Client: How does a nanobody grip a site made largely of alanine, glycine and proline, with few charges to pair with? The target is a YCII-related domain-containing protein from Actinomycetes.

Target sequence: MRFIAVLRTAEAHGFPPPELAEGIAALGAEAARSGVLVDTAGLLPVATATRVGVTAGELTVTEGPFDDPAPLGAYAVYDVTTRDEVIDWTKRFMDLHRRTWPTWEGESEIRQIFGPES

Starting nanobody: DVQLVESGGGSVQAGGSLRLSCAASGKLSSAYTMGWFRQAPGKEREGVAAGLNVGGITYYADSVKGRFTVSLDNAENTVYLQMNSLKPEDTALYYCAALLYLRGSGGFSYMKYYWGQGTQVTVSS

Predicted starting complex, target first:
């Protein structure tokens, strides 16, 4: 079973605490050694983004910055045997933020990717 | 490996100005942040200001907004901190920091801090 976890958070006015950066690296290495991590990345600020859209039959291209209160900030793709495994990995990731960065707020949404062989 | 070379610390009277600089050398990622942390005696290290090498993005601690200006010279991988209207509470050891966005074993992405040795800033009343 394959899942994507997408992180949305306000782009904070601050630095990630060094302990958070170290914890994320250690958690990512553990997930990779377990064979469950397909891909993960942090994204540059949404102000650097380009959006290509279709509205009323019209193709549009717009450049940042955007008025987005909780832009997409990171993602992880997992290949696991149960949905509870992805929830556990995601709870550990979010707990790192909770413990090291008390003012941080965000949400990770876990979605199953189509098909058992995707 | 990344090495950071700092300069510009010293002593000034309250209301004075100082300019810190820090050059990064070695293997940088395509996207990285450079900036400054500080640590006063008996206090935790805190972030002061930083610049991302992409998109002209900067960050400031609330305590320094309007007084400090960070700038990043992308061509020389050098960050500057212009410190104006200095106060005694700005007295600290200032560390240059680089935050690299890296890829680990198994293809995952992560962040890593690299640190300078620190430069002392002392503001007398």
């Amino acid at each position: 079973m394959r899942f994507i976890a997408v992180l949305r958070t306000a782009e904070a006015h601050g630095f990630p605490p060094p302990e958070l950066a170290e914890g994320i690296a250690a958690l990512g290495a553990e997930a990779a050694r377990s064979g469950v991590l397909v891909d993960t990345a942090g994204l540059l600020p949404v102000a650097t983004a380009t959006r290509v859209g279709v509205t009323a039959g019209e193709l549009t291209v717009t450049e940042g910055p955007f008025d987005d209160p909780a832009p997409l900030g990171a993602y992880a793709v997992y290949d696991v045997t149960t949905r509870d495994e992805v929830i556990d990995w995601t709870k550990r990731f979010m707990d790192l933020h909770r413990r090291t960065w008390p003012t941080w707020e965000g949400e990770s949404e876990i979605r199953q990717i189509f098909g058992p062989e995707s | 490996d990344v090495q950071l070379v700092e300069s510009g610390g010293g002593s000034v009277q309250a209301g004075g100005s100082l300019r810190l600089s820090c050059a990064a050398s070695g293997k940088l990622s395509s996207a990285y942040t450079m900036g400054w942390f500080r640590q006063a005696p008996g206090k935790e290290r805190e972030g002061v200001a930083a610049g991302l090498n992409v998109g002209g993005i900067t960050y400031y601690a609330d305590s320094v907004k309007g007084r400090f200006t960070v700038s990043l010279d992308n061509a020389e991988n050098t960050v500057y901190l212009q410190m104006n209207s200095l106060k005694p509470e700005d007295t600290a050891l200032y560390y240059c920091a680089a935050l690299l966005y890296l890829r680990g074993s198994g293809g995952f992405s992560y962040m890593k801090y690299y640190w300078g040795q620190g430069t002392q800033v002392t503001v007398s009343s």

Consultant: Such a surface offers mainly nonpolar contact and backbone hydrogen bonds. This one includes a loop around Phe15 and Pro16, a helix bearing Ala21 and Ala25, a strand from Asp39 to Gly42, and a loop with Leu44 and Pro45. All structures and binding effects here are computed, not measured.

Client: What happens in the first trial, with binder Met111 to Leu in CDR3?

Consultant: The design is predicted to bind worse, so the start remains the running best. Methionine rests against target Pro16 and Ala21, whereas leucine only grazes them. The shorter, branched side chain probably lacks the reach.

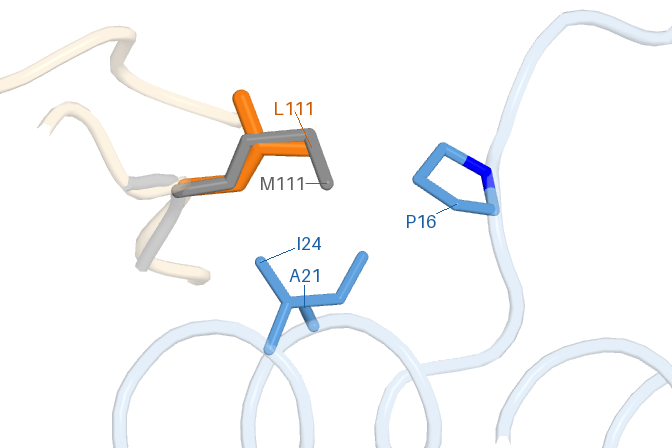
Met111 to Leu beside target Pro16, Ala21 and Ile24, with the old side chain gray, the new one orange and target residues blue. These views use one predicted model apiece and draw its polar contacts as dashes; a bond that most other predictions lack is treated as absent in the text.

Client: And Leu99 to Val with Gly107 to Tyr, both in CDR3?

Consultant: That variant is predicted to bind worse and is dropped. Binder position 99 trades target Pro16 for Phe15. Where the glycine only brushes target Asp39, the tyrosine reaches a new patch including Tyr75 and Phe93. However, the binder shifts, and its Ala31 and Ser109 lose target Leu44 and Ala41, respectively. Making room for the ring may cost more than the new contacts repay.

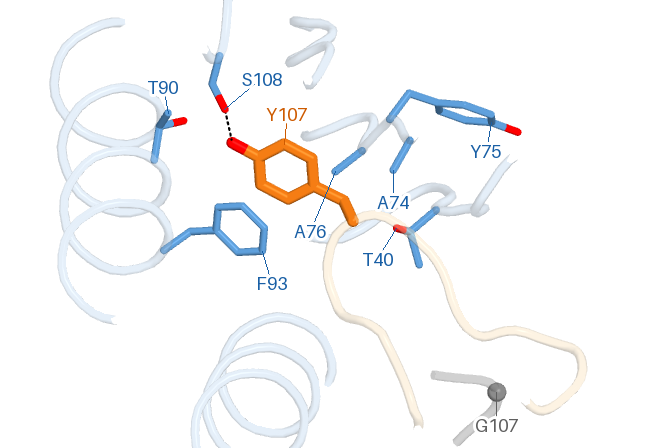
Gly107 to Tyr near target Thr40, Tyr75 and Phe93, with the old binder laid onto the new pose.

Client: What about Ser109 to Ala, in the same loop?

Consultant: It is predicted to bind better and becomes the running best. Serine hydrogen-bonds to the backbone of target Thr40. Alanine gives that up and sits against Thr40 and Ala41, while binder Arg103 bonds to the Thr40 backbone instead. The hydroxyl seems dispensable, perhaps because a methyl group is cheaper to remove from water.

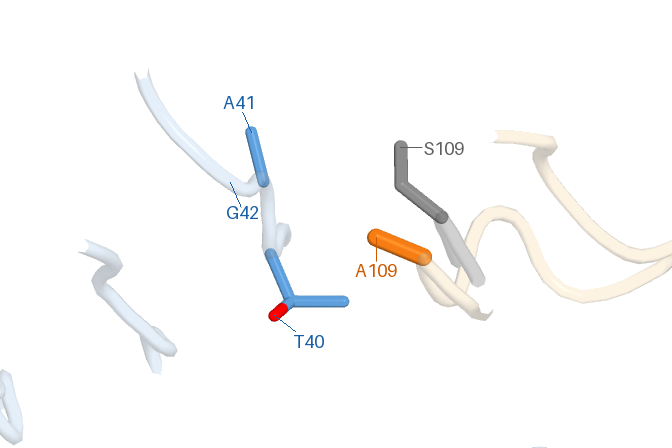
Ser109 to Ala beside target Thr40, Ala41 and Gly42.

Client: Suppose Thr33 to Ile in CDR1 comes with Tyr101 to Gln and Phe108 to Gly in CDR3.

Consultant: The combination is predicted to bind better, and all three edits carry forward. Neither Thr33 nor Tyr101 has a steady partner, but Ile33 brushes target Phe15, and Gln101 lies against target Ala41 and Gly42, hydrogen-bonding to the Gly42 backbone. Gly108 surrenders the ring's contacts with target Ala25, Gly28 and Ala29, while binder Ala109 gains a backbone-to-backbone bond with target Thr40. A better fit along the strand may explain the gain, though no single edit can take the credit.

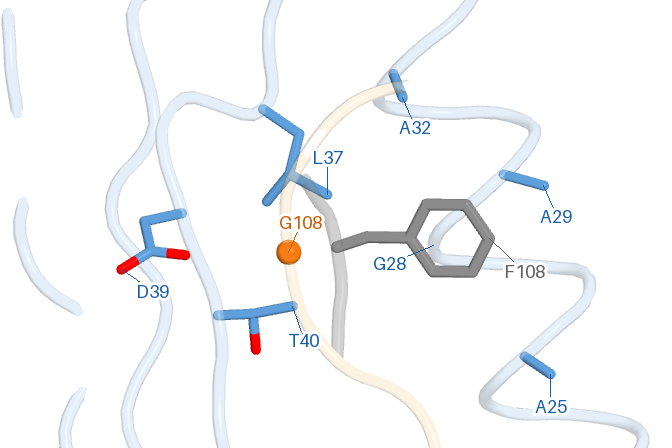
Phe108 to Gly with target Ala25, Gly28, Ala29, Asp39 and Thr40.

Client: How does Tyr110 to Trp in CDR3 fare?

Consultant: With tryptophan, the nanobody is predicted to bind worse, so tyrosine stays. Both rings meet target Ala25, and the larger one also reaches Gly28 and Thr40. These added contacts do not explain the decline.

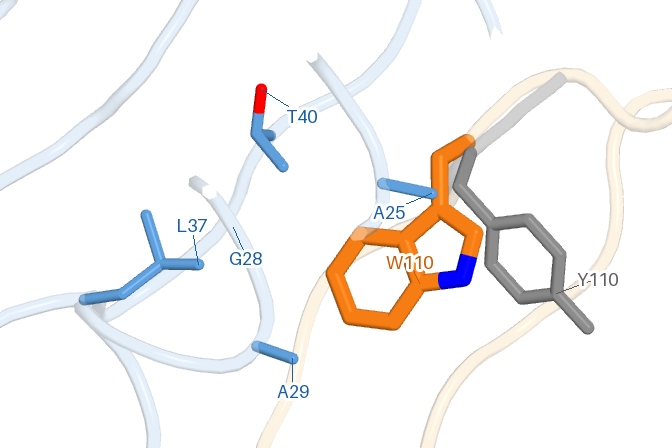
Tyr110 to Trp beside target Ala25, Gly28 and Thr40.

Client: And the same exchange further along CDR3, Tyr113 to Trp?

Consultant: This design is predicted to bind far worse and is discarded. Tyrosine nestles against target Phe15, Pro18 and Ala21 and hydrogen-bonds to the Pro16 backbone. The tryptophan variant cannot be placed reliably on the target. Its bulkier ring plausibly fails to reproduce that geometry.

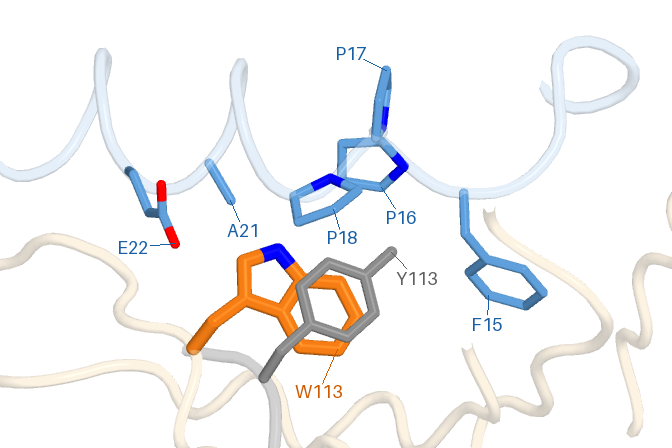
Tyr113 to Trp with target Phe15, Pro16, Pro18 and Ala21.

Client: What comes of Gly35 to Glu in CDR1, together with Leu99 to Lys and Tyr110 to Trp?

Consultant: The result is predicted to bind far worse, and nothing is kept. In the running best, these positions lie by target Phe15, Pro16 and Ala25, respectively; the variant has no dependable bound structure. Charges beside nonpolar residues may be costly, but the tryptophan is already unfavorable alone.

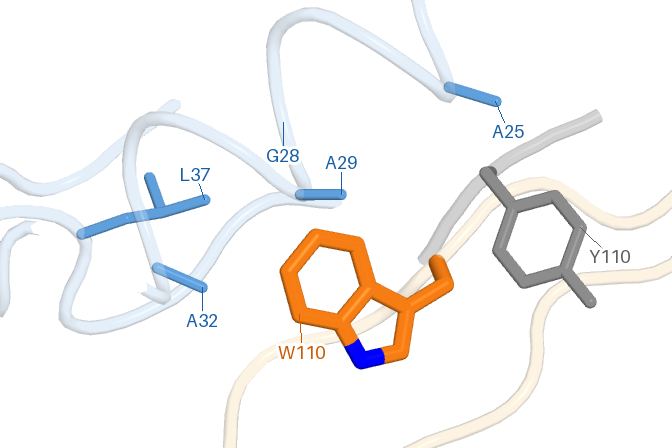
Tyr110 to Trp with target Ala25, Gly28, Ala29, Ala32 and Leu37.

Client: Take Leu99 to Met, Gly107 to Ala and Ala109 to Leu, all in CDR3.

Consultant: Against the running best, which stands, this is predicted to bind far worse. Met99 retains target Pro16, Ala107 meets target Val38, and Leu109 preserves alanine's links to target Thr40 and Ala41. Binder Gln101, however, loses Ala41. Crowding along the strand is possible, though such modest changes hardly account for so large a drop.

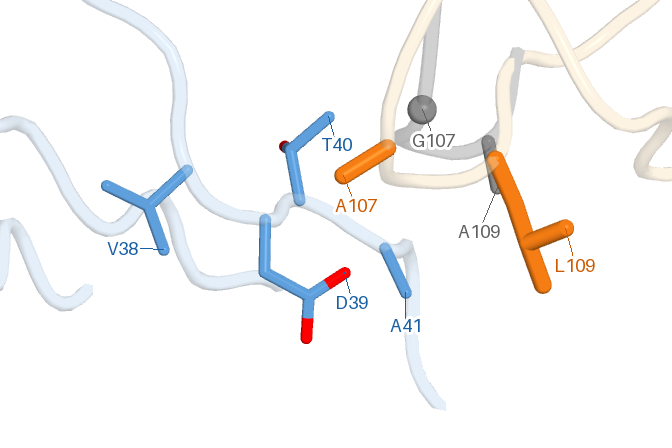
Ala109 to Leu and Gly107 to Ala along target Val38 through Ala41.

Client: What does Tyr113 to Met do by itself?

Consultant: It gives a design predicted to bind far worse, so Tyr113 remains. Methionine touches target Phe15, Pro16 and Pro18, but lacks tyrosine's Ala21 contact and its hydrogen bond to Pro16. Together with the tryptophan result, this suggests that the position needs both a particular shape and a well-placed donor.

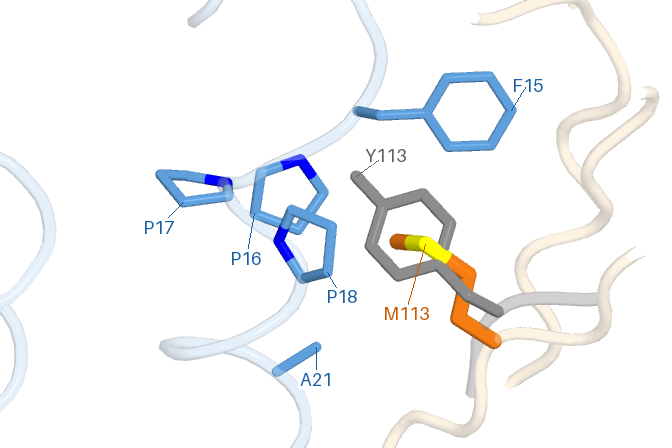
Tyr113 to Met beside target Phe15, Pro16, Pro18 and Ala21.

Client: How about Ser29 to Pro in CDR1, with Gln101 to Leu and Ala109 to His?

Consultant: That set is predicted to bind far worse and is left behind. Binder position 29 has no lasting contact either way. Leu101 loses glutamine's hold on target Ala41 and Gly42, and His109 touches the strand without the backbone bond to target Thr40. A salt bridge from binder Arg103 to target Asp39 also disappears. Losing these polar links is a likely cause.

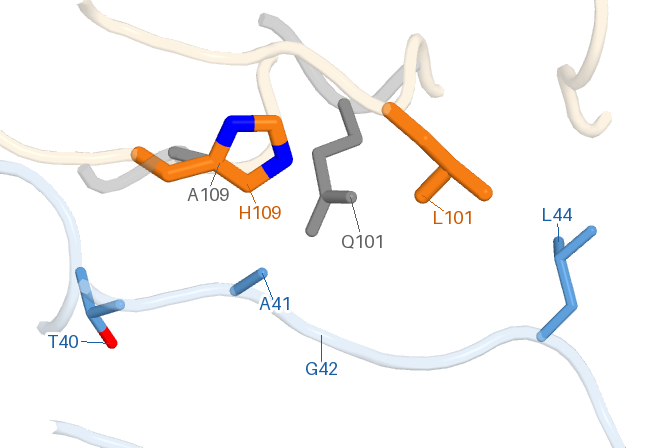
Ala109 to His and Gln101 to Leu beside target Thr40, Ala41, Gly42 and Leu44.

Client: And Gly35 to Asp, Gly108 to Glu and Tyr113 to Leu?

Consultant: The variant is predicted to bind far worse, leaving the running best unchanged. It adopts a different orientation, with Leu113 against target Glu22, away from tyrosine's partners. The glycines lie close to target Phe15 and Asp39, but neither acid finds a steady contact. Burial of charge, repulsion from Asp39 and loss of the tyrosine could all contribute.

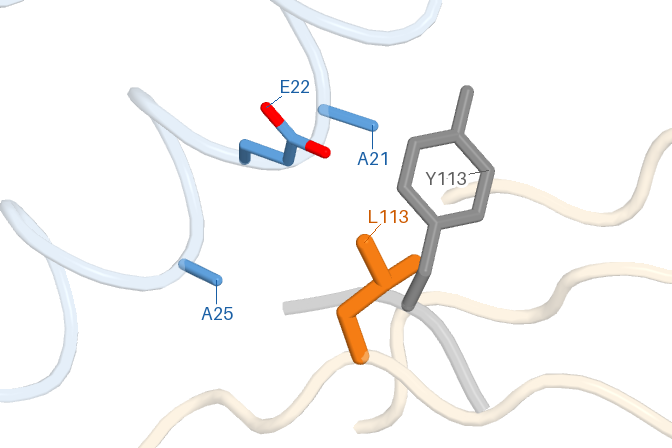
Tyr113 to Leu near target Ala21, Glu22 and Ala25, with the old binder laid onto the new pose.

Client: In CDR2, what is the effect of Ala50 to Leu?

Consultant: The leucine design is predicted to bind better and takes over as the running best. Both side chains contact target Phe15, but leucine probably covers the aromatic ring more fully. Binder Phe37 loses its own contact with that ring, apparently an affordable trade.

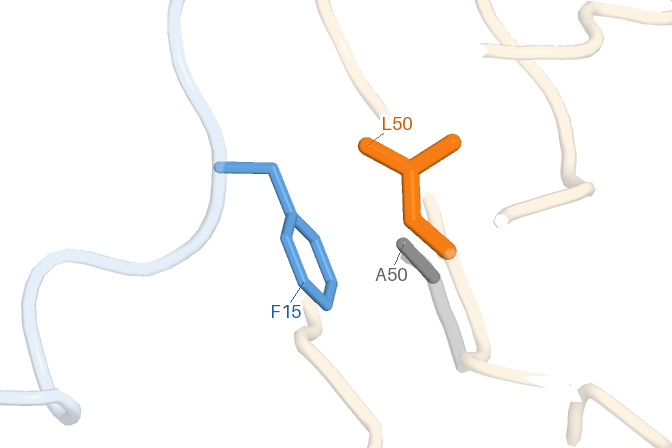
Ala50 to Leu beside target Phe15.

Client: What about nearby Leu52 to His?

Consultant: It is predicted to bind worse and is not retained. Leucine spans target Leu44 and Pro45, while histidine keeps only Pro45, and binder Ile33 loses target Phe15. A flat, polar ring seems less suited to this nonpolar patch.

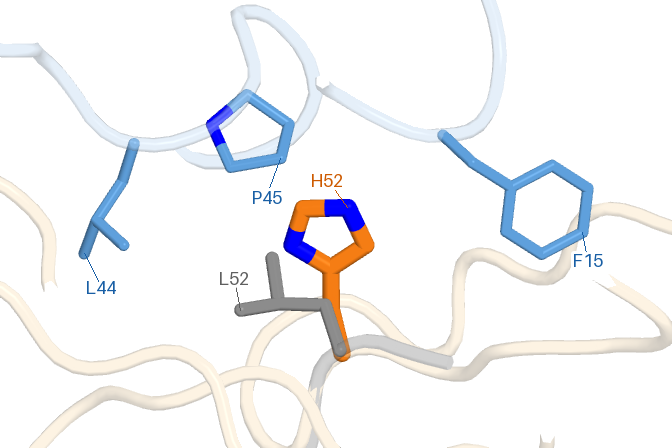
Leu52 to His beside target Phe15, Leu44 and Pro45.

Client: And Leu52 to Ile, paired with Ser29 to Pro?

Consultant: Together they give a new running best, predicted to bind better. Isoleucine exchanges target Leu44 for Phe15 while keeping Pro45, and binder Ile57 gains target Glu11, although binder Leu99 eases off target Pro16. Branching nearer the backbone may help Ile52 bridge the two target loops. Pro29, like the serine, has no steady partner, but it could stiffen CDR1, so the credit cannot be assigned.

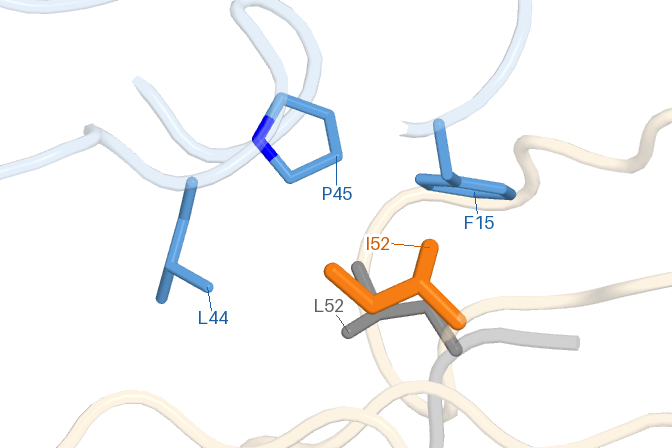
Leu52 to Ile beside target Phe15, Leu44 and Pro45.

Client: What follows from Leu50 to Ile, Leu99 to Lys and Met111 to Leu?

Consultant: This nanobody is predicted to bind far worse and is set aside. Beforehand, Leu50 lies against target Phe15, Leu99 skims target Phe15, Pro16 and Ala21, and Met111 just reaches that alanine. Afterwards, no trustworthy arrangement emerges. Both trials containing Lys99 end this way, which casts suspicion on its charge without isolating it.

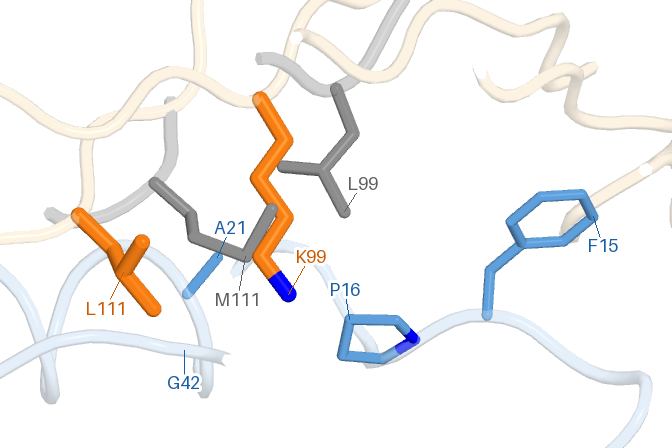
Met111 to Leu and Leu99 to Lys with target Phe15, Pro16, Ala21 and Gly42.

Client: Consider Ile57 to Leu in CDR2 with Leu99 to Asp.

Consultant: The pair is predicted to bind far worse, so neither edit survives. Of isoleucine's target partners, Glu11, Phe15 and Pro45, Leu57 keeps only Pro45, and Asp99 makes no stable contact. The binder shifts, breaking its hydrogen bonds to target Thr40 and Gly42. An acid that favors water over this nonpolar surface may unsettle CDR3, though Leu57 could share the blame.

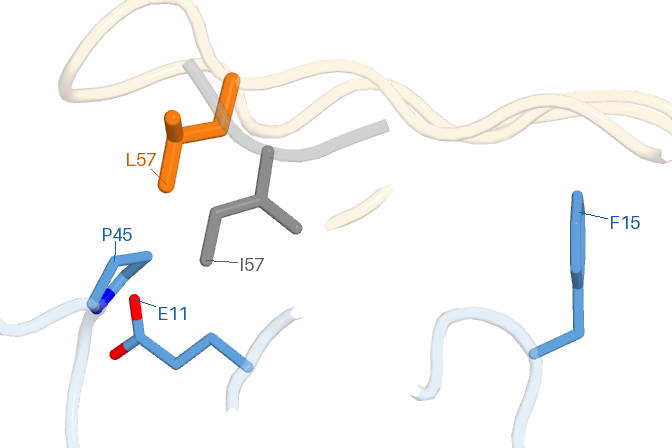
Ile57 to Leu beside target Glu11, Phe15 and Pro45.

Client: How do Leu50 to Pro and Gly55 to Met fare in CDR2?

Consultant: With them, the design is predicted to bind far worse, and the running best holds. Pro50 loses target Phe15, and Met55 lacks even glycine's faint contact with target Pro45, Ala47 and Thr48. Binder Ile52 also comes away from Phe15 and Pro45. Proline restricts the backbone and has no amide hydrogen, so it may distort this segment.

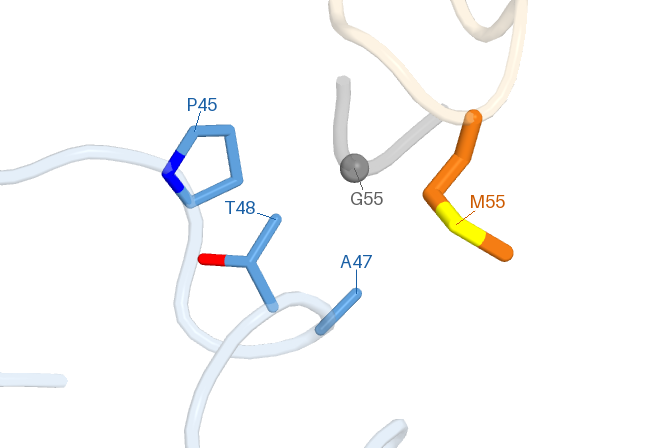
Gly55 to Met near target Pro45, Ala47 and Thr48.

Client: Which design is best overall?

Consultant: It carries Ser29 to Pro, Thr33 to Ile, Ala50 to Leu, Leu52 to Ile, Tyr101 to Gln, Phe108 to Gly and Ser109 to Ala. It is predicted to bind far better than the start, with a confidently modelled interface.

Final sequence: DVQLVESGGGSVQAGGSLRLSCAASGKLPSAYIMGWFRQAPGKEREGVALGINVGGITYYADSVKGRFTVSLDNAENTVYLQMNSLKPEDTALYYCAALLQLRGSGGGAYMKYYWGQGTQVTVSS

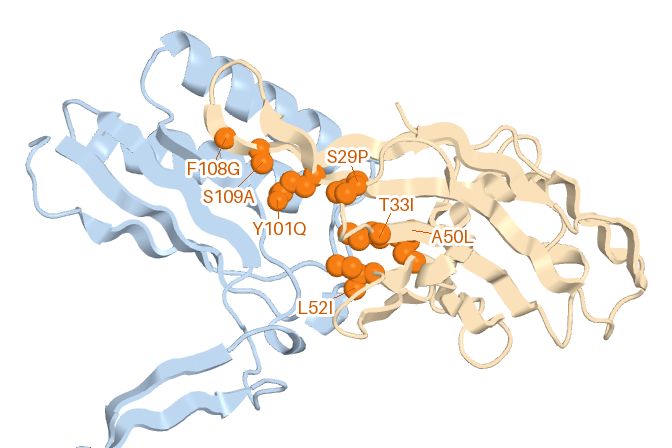
The whole final complex, with the target pale blue, the binder pale orange and side chains that differ from the start as orange spheres.

Client: So what does this target want from a binder?

Consultant: The predictions favor a nonpolar cradle for target Phe15, formed by binder Ile33, Leu50, Ile52, Ile57 and Tyr59, with Ile52 and Ile57 also covering target Pro45. Along the target strand they favor backbone hydrogen bonds, from binder Gln101 to Gly42 and from a small Ala109, next to Gly108, to Thr40. They also favor tyrosine at binder position 113, bonding to target Pro16, and at 110, against target Ala25.

On the binder, single edits argue against tryptophan at 110 or 113, methionine at 113, histidine at 52 and leucine in place of Met111. Combined edits suggest, less firmly, avoiding charge at 35 and 99, bulk at 107 and 109, and proline at 50. Extra contact alone does not ensure better predicted binding; the favored designs enclose target Phe15 while preserving the hydrogen bonds to the target's backbone.